# Tuning a nanobody against a cyanobacterial PIN domain protein

We begin with a nanobody whose CDR2 lies against a helix of its target, while CDR3 covers the start of that helix and the loop leading into it. The target is a putative nucleic acid-binding protein from Cyanophyceae that contains a PIN domain. All structures and binding changes here are computed predictions, not measurements.

Target: MAIIVVSDTSPLSGLAIAGYLGVLEQLYGQVLIPSGVMQELQRGGEDDPRITDVLGLDWIEVRQATNQQLVQVLQTEHHLDRGESEAIALALDVNAEELLIDERLGRRKAMDLGLSITGLLGILLVAKRRGLITQIRPIMDRLILDANFRIGANLYREVLVAAGE

Starting nanobody: DVQLQESGGGSVQAGGSLTLSCTASGLINKNYLMGWYRQAPGKERELIATILDGSLIYYKDSVQGRFIITRDNTGDNTKSTVTLQMNRLKPEDTAVYYCNTNNLRSARQTWGQGTRVTVSS

Folding the sequences together gives this model.
């Protein structure tokens, strides 16, 4: 059964740089992104073509968020960027089973609105549990070195414990 | 379907205050933004304030600090009442004020009949 998943920029760009973007297709089949996320990926790809390669994948679909009032409210009063605000609104539009999002304020607001969320590290844990990857540690190390993905020492250790590494 | 009942409004001199009220009846109030748009003569309808569950609150810059939106939900989630306290009113606030709901899941909007507010100098 296909589930409906919406993603913000960070999980996509991070997995693209680490070389594990295909895990998302294996886990979810299809991933929806709003136009603001598409634009962020286009800008990121000016410096790294692995990021714009995301937009060439047939299992990544761009879809417009419909609730523009909510997008406006999230951007204005809660200082979320447009990509995050549109991702949250789109996830509500489509009754997404998961919203892929890493930024702390955006995650909190998505949860307040009743969305189920997963960050990049959570994706890796699920992928390992399902046998799609064998070790998380080298992937996290590549994220830190190549994607400037911030992982605190306590979180790094906690993820390895959860992964049995 | 959400059904709206509006009250309040009227005429006041500049510097005065008015309170608008809107009661929405229907299902699952935590899934609805509620608030007000207004429309002055010859102008487009504009969003001025909205609130979800006491914590997701928006004000248009021109009313920030003068208008206060609050929301009270009846237990079991069958009714919600929003109140717009309008303080330090200016002639520029003269408009028809429309209560609005916005379903977070469907983006469907419901509109009230409109409440006239007139602020004289």
């Amino acid at each position: 059964m296909a589930i409906i998943v919406v993603s913000d920029t960070s999980p996509l760009s991070g997995l693209a740089i680490a070389g594990y973007l295909g895990v998302l297709e294996q886990l979810y089949g299809q991933v929806l992104i709003p136009s603001g996320v598409m634009q962020e990926l286009q800008r990121g790809g000016e410096d790294d073509p692995r990021i714009t390669d995301v937009l060439g994948l047939d299992w990544i679909e761009v879809r417009q968020a419909t609730n523009q009032q909510l997008v406006q409210v999230l951007q204005t009063e809660h200082h979320l960027d447009r990509g995050e605000s549109e991702a949250i609104a789109l996830a509500l539009d489509v009754n997404a089973e998961e919203l892929l999002i890493d930024e702390r304020l955006g995650r909190r607001k998505a949860m307040d609105l009743g969305l189920s969320i997963t960050g990049l590290l959570g994706i890796l844990l699920v992928a390992k549990r399902r046998g799609l990857i064998t070790q998380i540690r080298p992937i996290m190390d590549r994220l830190i070195l190549d994607a400037n993905f911030r992982i605190g020492a306590n979180l790094y250790r906690e993820v390895l414990v959860a992964a049995g590494e | 379907d959400v059904q709206l009942q509006e009250s309040g409004g009227g005429s006041v001199q500049a510097g005065g205050s008015l309170t608008l009220s809107c009661t929405a009846s229907g299902l699952i109030n935590k899934n609805y933004l509620m608030g007000w748009y207004r429309q002055a003569p010859g102008k487009e309808r504009e969003l001025i304030a909205t609130i979800l569950d006491g914590s997701l609150i928006y004000y248009k810059d021109s009313v920030q600090g003068r208008f206060i939106i609050t929301r009270d939900n009846t237990g079991d989630n069958t009714k919600s009442t929003v109140t717009l306290q309008m303080n330090r009113l200016k002639p520029e606030d003269t408009a028809v004020y429309y209560c609005n709901t916005n379903n977070l899941r469907s983006a469907r909007q419901t509109w009230g009949q409109g409440t006239r507010v007139t602020v004289s100098s």

Numbering runs sequentially along each chain, without an antibody scheme. In CDR2, L56 rests on target V73 and H78, while Y58 hydrogen-bonds to target Q72 and leans on V73 and T76. From CDR1, L33 meets target Q69 and L70. In CDR3, N102 hydrogen-bonds to target N67 and Q69, L104 covers target L70, R105 lies against target L92, and A107 sits on the target's loop residues T66 and N67.

## 1. I57→R and Y59→R

Our first variant, I57→R with Y59→R, is strongly disfavored by the calculation. Both original CDR2 residues only graze target E77. Arginine might seem a good partner for glutamate, yet no reliable complex emerges, and those faint contacts don't explain why.

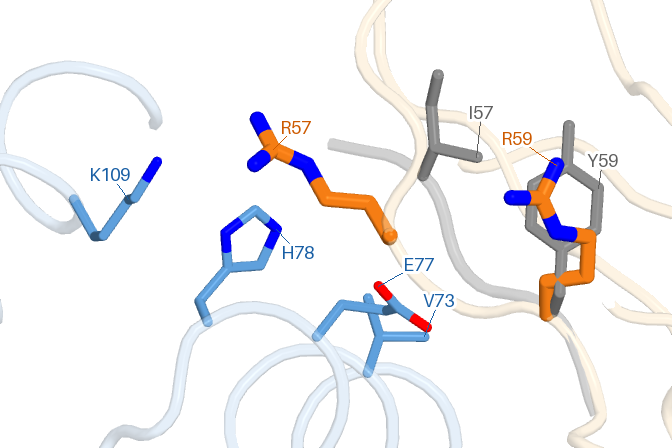
I57→R and Y59→R overlaid on the earlier pose, with old side chains gray, new ones orange, and target V73, E77, H78 and K109 blue. Each close-up shows one of several predicted models, with close polar atoms joined by dashes; the text follows the consensus of the predictions, so the two can differ.

## 2. N102→D and R105→N

In CDR3, N102→D with R105→N is predicted to impair binding severely. The nanobody can no longer be placed with confidence. Aspartate lacks the amide donor that N102 can offer target N67 and Q69, and asparagine may be too short to reach target L92.

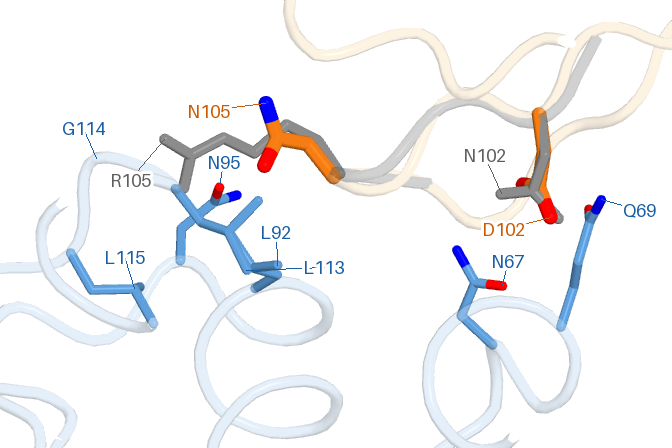
N102→D and R105→N overlaid on the earlier pose, near target N67, Q69, L92 and N95.

## 3. N102→Q and N103→D

Pairing N102→Q with N103→D is predicted to be highly damaging. Glutamine keeps the amide, but its extra length could misalign the bonds to target N67 and Q69. Its neighbor, which only brushes target N67 as asparagine, becomes charged. Without a dependable pose, either explanation is conjecture.

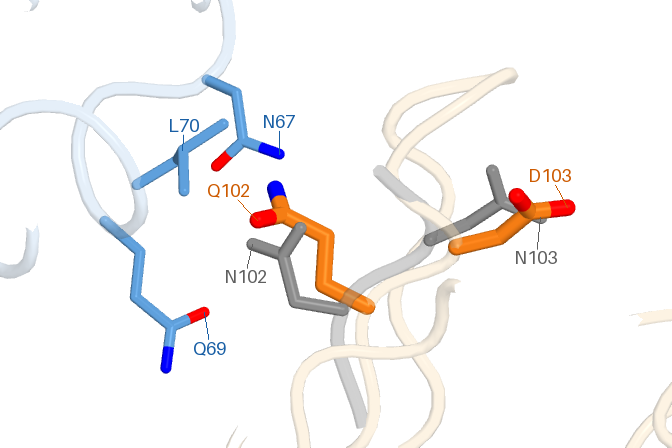
N102→Q and N103→D superimposed on the earlier pose, beside target N67, Q69 and L70.

## 4. T50→S and L56→R

Back in CDR2, T50→S with L56→R is predicted to diminish binding sharply. T50 hardly reaches target Q69 and V73, whereas L56 sits snugly on target V73 and H78. A charge may suit that largely nonpolar patch poorly, though the variant's placement is too uncertain to tell.

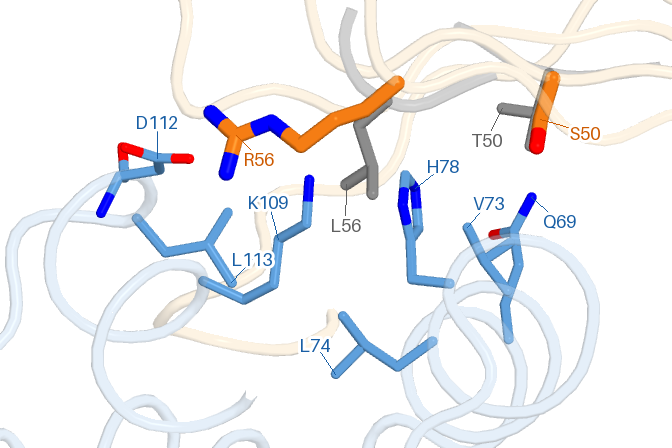
T50→S and L56→R overlaid on the earlier pose, near target Q69, V73 and H78.

## 5. L56→S and R105→I

The calculation heavily disfavors L56→S with R105→I. No convincing pose results. Serine offers little of leucine's greasy surface to target V73 and H78, and branched isoleucine may not lie along target L92 as flexible arginine does.

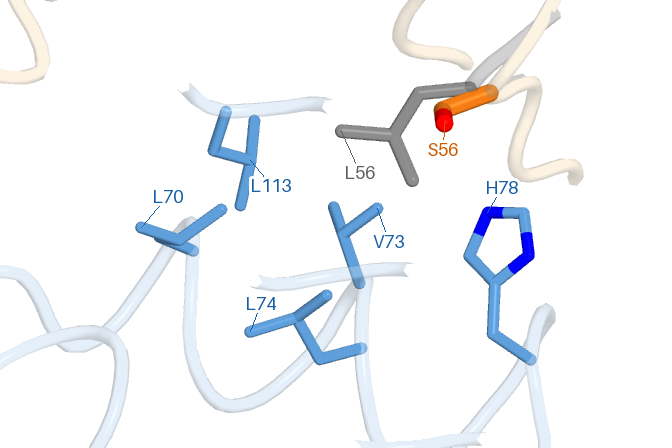
L56→S superimposed on the earlier pose, facing target V73, L74 and H78.

## 6. S55→I and L56→R

Together, S55→I and L56→R are predicted to be very damaging. S55 only skims target H78, so we might suspect the loss of leucine against target V73 and H78. Again, there is no trustworthy complex to inspect.

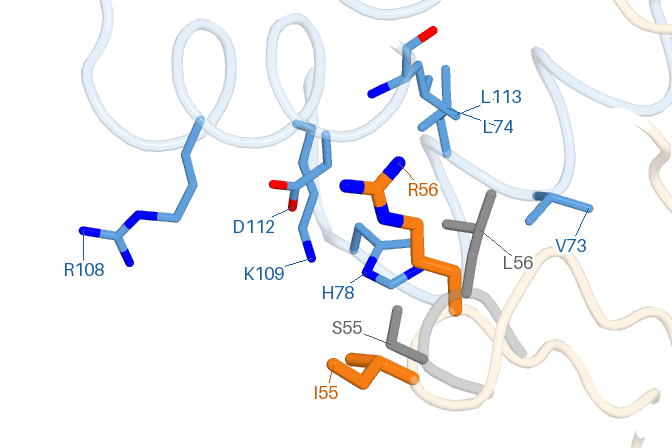
S55→I and L56→R overlaid on the earlier pose, near target V73, H78, K109 and D112.

## 7. S55→N and A107→S

The combination of S55→N and A107→S is predicted to impair binding. N55 stays at the fringe, near target H78 and K109. In CDR3, S107 keeps alanine's contacts with target T66 and N67 and adds a hydrogen bond to T66. That bond may not repay the cost of taking a hydroxyl out of water, although either mutation could be responsible.

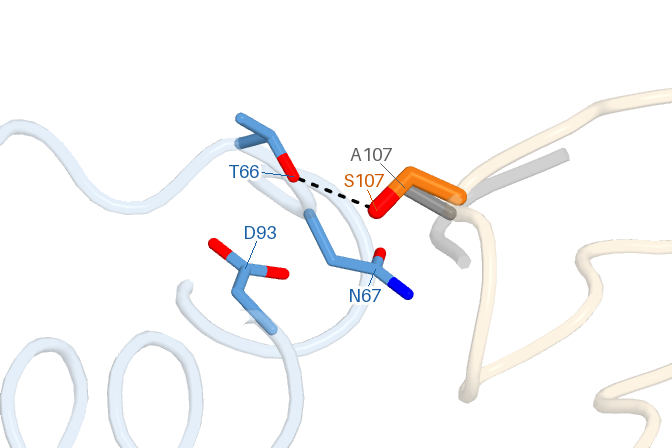
A107→S beside target T66, N67 and D93.

## 8. L56→F and N103→H

Next, L56→F with N103→H is predicted to improve binding. The larger ring of F56 keeps target V73 and H78 and extends to the nonpolar L74 and L113. In CDR3, H103 turns a glancing contact with target N67 into a backbone hydrogen bond.

Elsewhere, framework Y37 gains a hydrogen bond to target Q69 as N102 loses its own, and L33 eases off target L70. We cannot credit either mutation alone, and both enter the working design.

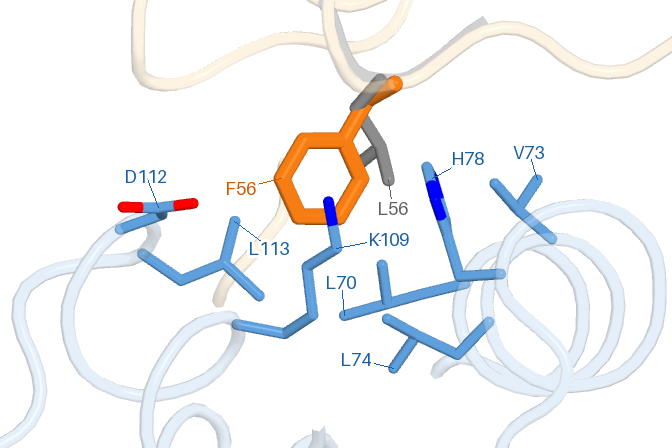
L56→F among target V73, L74, H78 and L113.

## 9. S55→Y and R105→Q

S55→Y with R105→Q is disfavored by the calculation. Position 55 remains marginal beside target H78 and K109. In the working design, R105 lies against target L92 and hydrogen-bonds to its backbone and to target N95. The shorter Q105 merely brushes target L92, D93 and N95, which plausibly explains the setback.

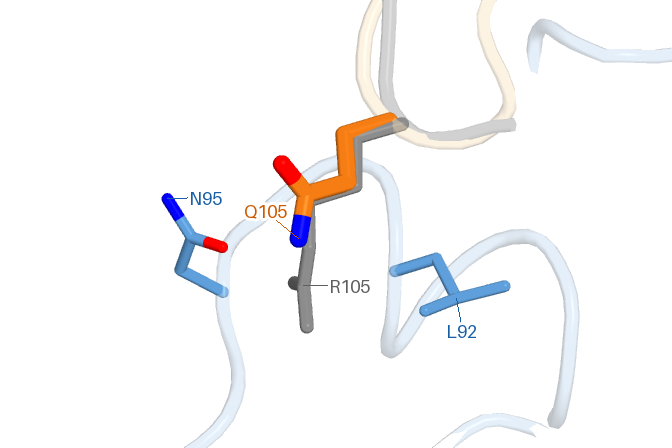
R105→Q next to target L92 and N95.

## 10. S55→E and Q109→R

Introducing S55→E and Q109→R is predicted to diminish binding greatly. S55 sits loosely by target H78 and K109, and the nanobody's Q109, in CDR3, scarcely meets target Q69. Glutamate could in principle pair with that lysine, but no credible pose appears, and the contacts leave the loss unexplained.

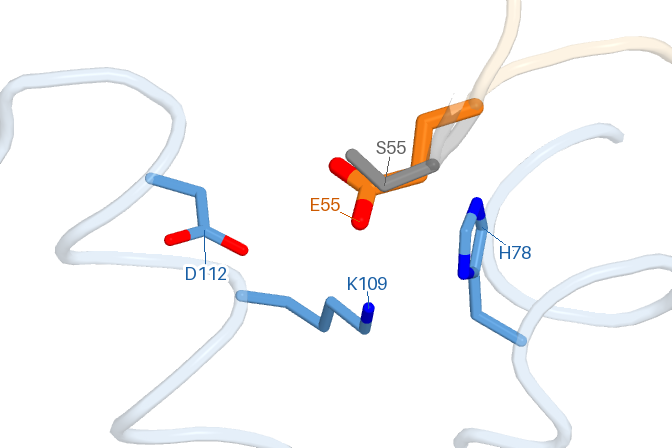
S55→E near target H78, K109 and D112.

## 11. I57→Y and Y58→Q

The CDR2 pair I57→Y and Y58→Q is predicted to be damaging. Position 57 trades a faint touch on target E77 for one on H78. Q58 gives up tyrosine's hold on target Q72, V73 and T76, instead bonding to the backbone of target E77 and resting on E77 and H78.

New contacts form, with L47 on target V73, F56 on target D112 and N102 bonded to target Q69. Apparently they cannot replace a ring lying across the helix.

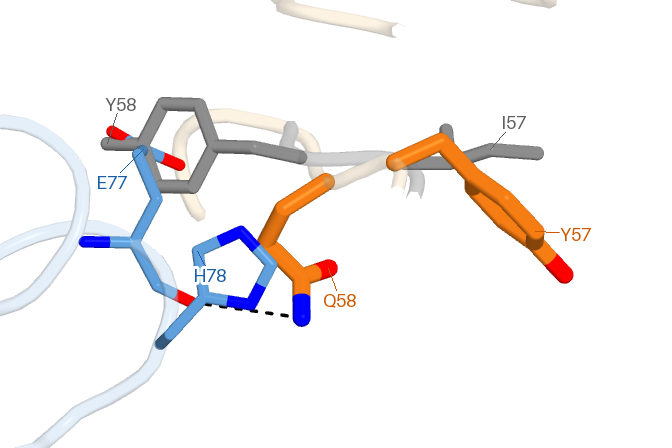
I57→Y and Y58→Q by target E77 and H78, with the old nanobody overlaid on the new pose.

## 12. F56→R and I57→D

With F56→R and I57→D, the variant is strongly disfavored by the calculation. R56 leaves target V73, L74 and L113, settles against E77 and H78, and hydrogen-bonds to target H79 and the E77 backbone. Y58 also loses target V73. Uncovering that nonpolar patch probably costs more than the polar bonds return. D57, like isoleucine, only grazes target E77, but may add charge repulsion.

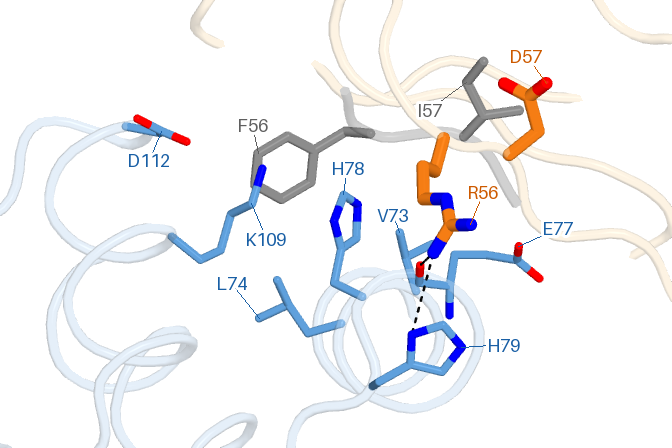
F56→R and I57→D with target V73, L74, E77, H78 and H79.

## 13. N102→Q and R105→Y

N102→Q alongside R105→Y is predicted to impair binding drastically. With no reliable complex, we reason from the old contacts. A longer amide may miss target N67, and tyrosine is unlikely to reproduce arginine's hydrogen bonds to target L92 and N95.

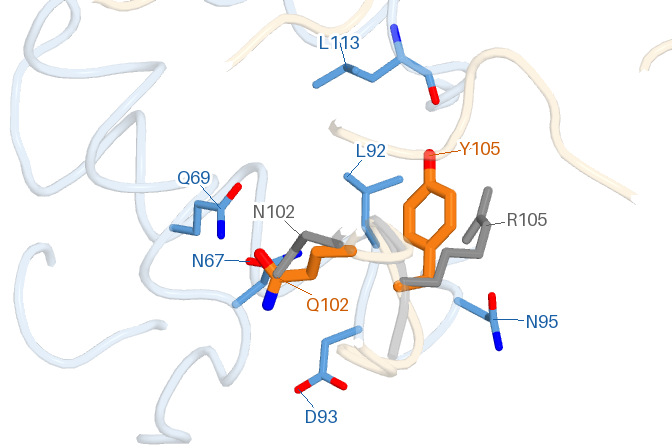
N102→Q and R105→Y overlaid on the earlier pose, near target N67, Q69, L92 and N95.

## 14. F56→L and A107→G

Combining F56→L with A107→G is predicted to boost binding. The restored leucine keeps target V73 and H78 but releases L74 and L113. Glycine gives up alanine's fit against target T66 and N67, only brushing the latter, while S55 gains a backbone hydrogen bond to target K109.

Less packing does not readily explain a gain, though glycine's flexibility may let CDR3 settle more comfortably. Both mutations pass into the working design, which retains H103.

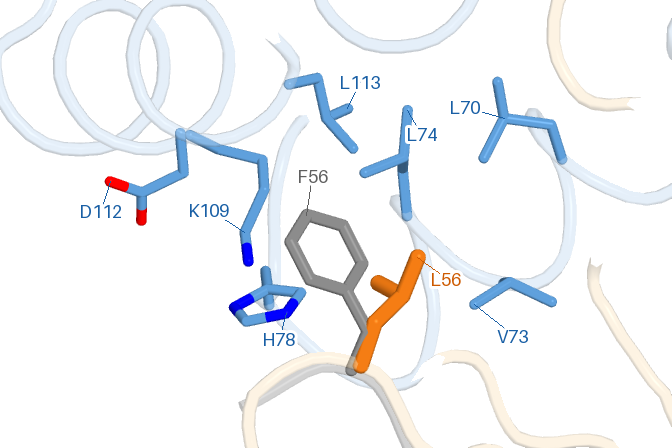
F56→L facing target V73, L74, H78 and L113.

## 15. L33→A and Y58→W

The variant carrying L33→A and Y58→W is predicted to be severely damaging. By now L33 in CDR1 barely reaches target Q69 and L70, whereas Y58 covers target Q72, V73 and T76 and hydrogen-bonds to Q72. Tryptophan, bulkier and without the hydroxyl, may not fit there, but we have no firm pose to check.

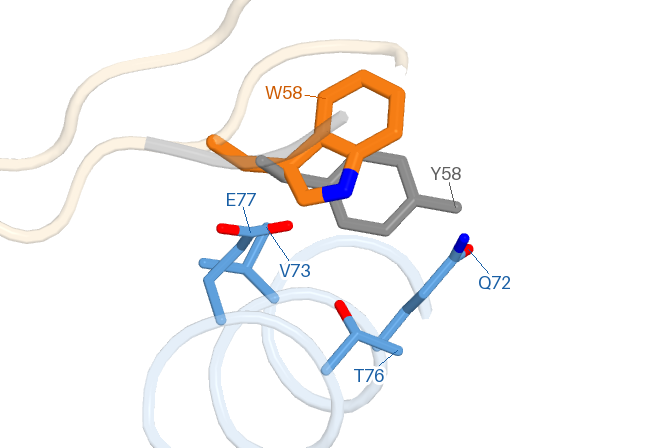
Y58→W beside target Q72, V73, T76 and E77.

## 16. M34→F and G107→P

The calculation strongly disfavors M34→F with G107→P. In CDR1, F34 just reaches target Q69, where methionine has no steady contact. P107 lightly touches target T66 and D93 as well as N67.

Around them, L33 settles onto target Q69 and L70 and T50 bonds to Q69, but Y37, S55 and Y58 lose their hydrogen bonds to target Q69, K109 and Q72, respectively. Either the rigid proline or the bulky ring may shift how the nanobody sits.

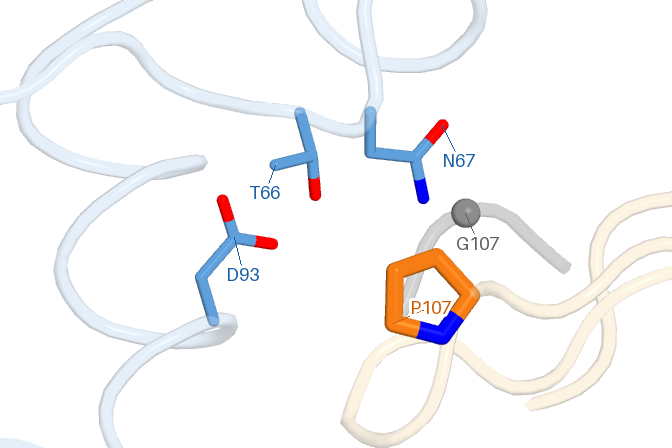
G107→P near target T66, N67 and D93.

## 17. L56→R and G107→Q

L56→R with G107→Q is predicted to diminish binding steeply. The complex cannot be modelled with confidence. Arginine again puts a charge where leucine covers target V73 and H78, and glutamine may crowd the target's loop at N67.

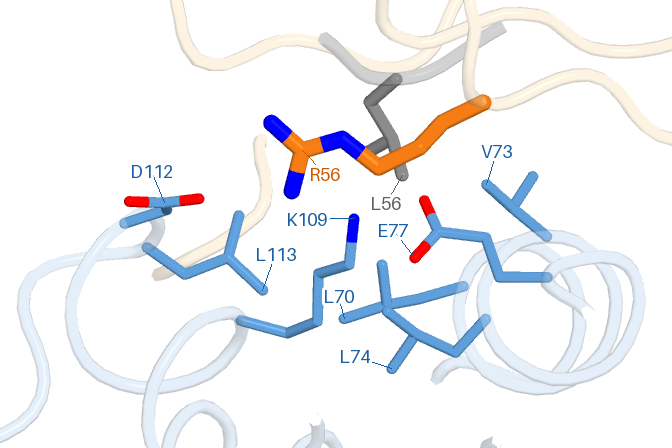
L56→R with target V73, L74, E77 and L113.

## What this target wants

The best design overall is variant 14, which is predicted to improve binding greatly over the start and has a confidently modelled interface. Because position 56 returns to leucine, its only net mutations are N103→H and A107→G, neither tested alone.

Final nanobody: DVQLQESGGGSVQAGGSLTLSCTASGLINKNYLMGWYRQAPGKERELIATILDGSLIYYKDSVQGRFIITRDNTGDNTKSTVTLQMNRLKPEDTAVYYCNTNHLRSGRQTWGQGTRVTVSS

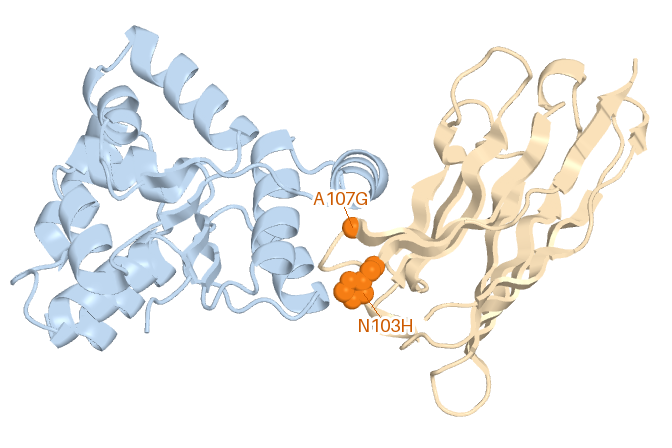
The final complex, with the target pale blue, the nanobody pale orange, and side chains that differ from the start as orange spheres.

The predictions favor nonpolar cover for the target's helix around V73. That means leucine or phenylalanine at nanobody position 56, and tyrosine at 58 to lie across the helix and bond to target Q72. Beside them, the small S55 makes backbone hydrogen bonds with target H78 and K109.

Near the start of that helix, they favor a polar network. Target Q69 bonds to the nanobody's Y37, N100 and Q109 and rests against its L47. Target N67 bonds to N102 and, through backbone hydrogen bonds, to H103 and L104, which also covers target L70. Further along CDR3, the long R105 engages target L92, D93 and N95, and glycine is favored at 107 in the company of H103 and L56.

Since every mutation comes with a partner, what to avoid is an inference. The calculation disfavors every variant with arginine or serine at nanobody position 56, a residue larger than alanine at 107, or a replacement for S55, Y58, N102 or R105. It also disfavors every variant that introduces arginine, aspartate or glutamate, even where an opposite charge waits nearby on the target.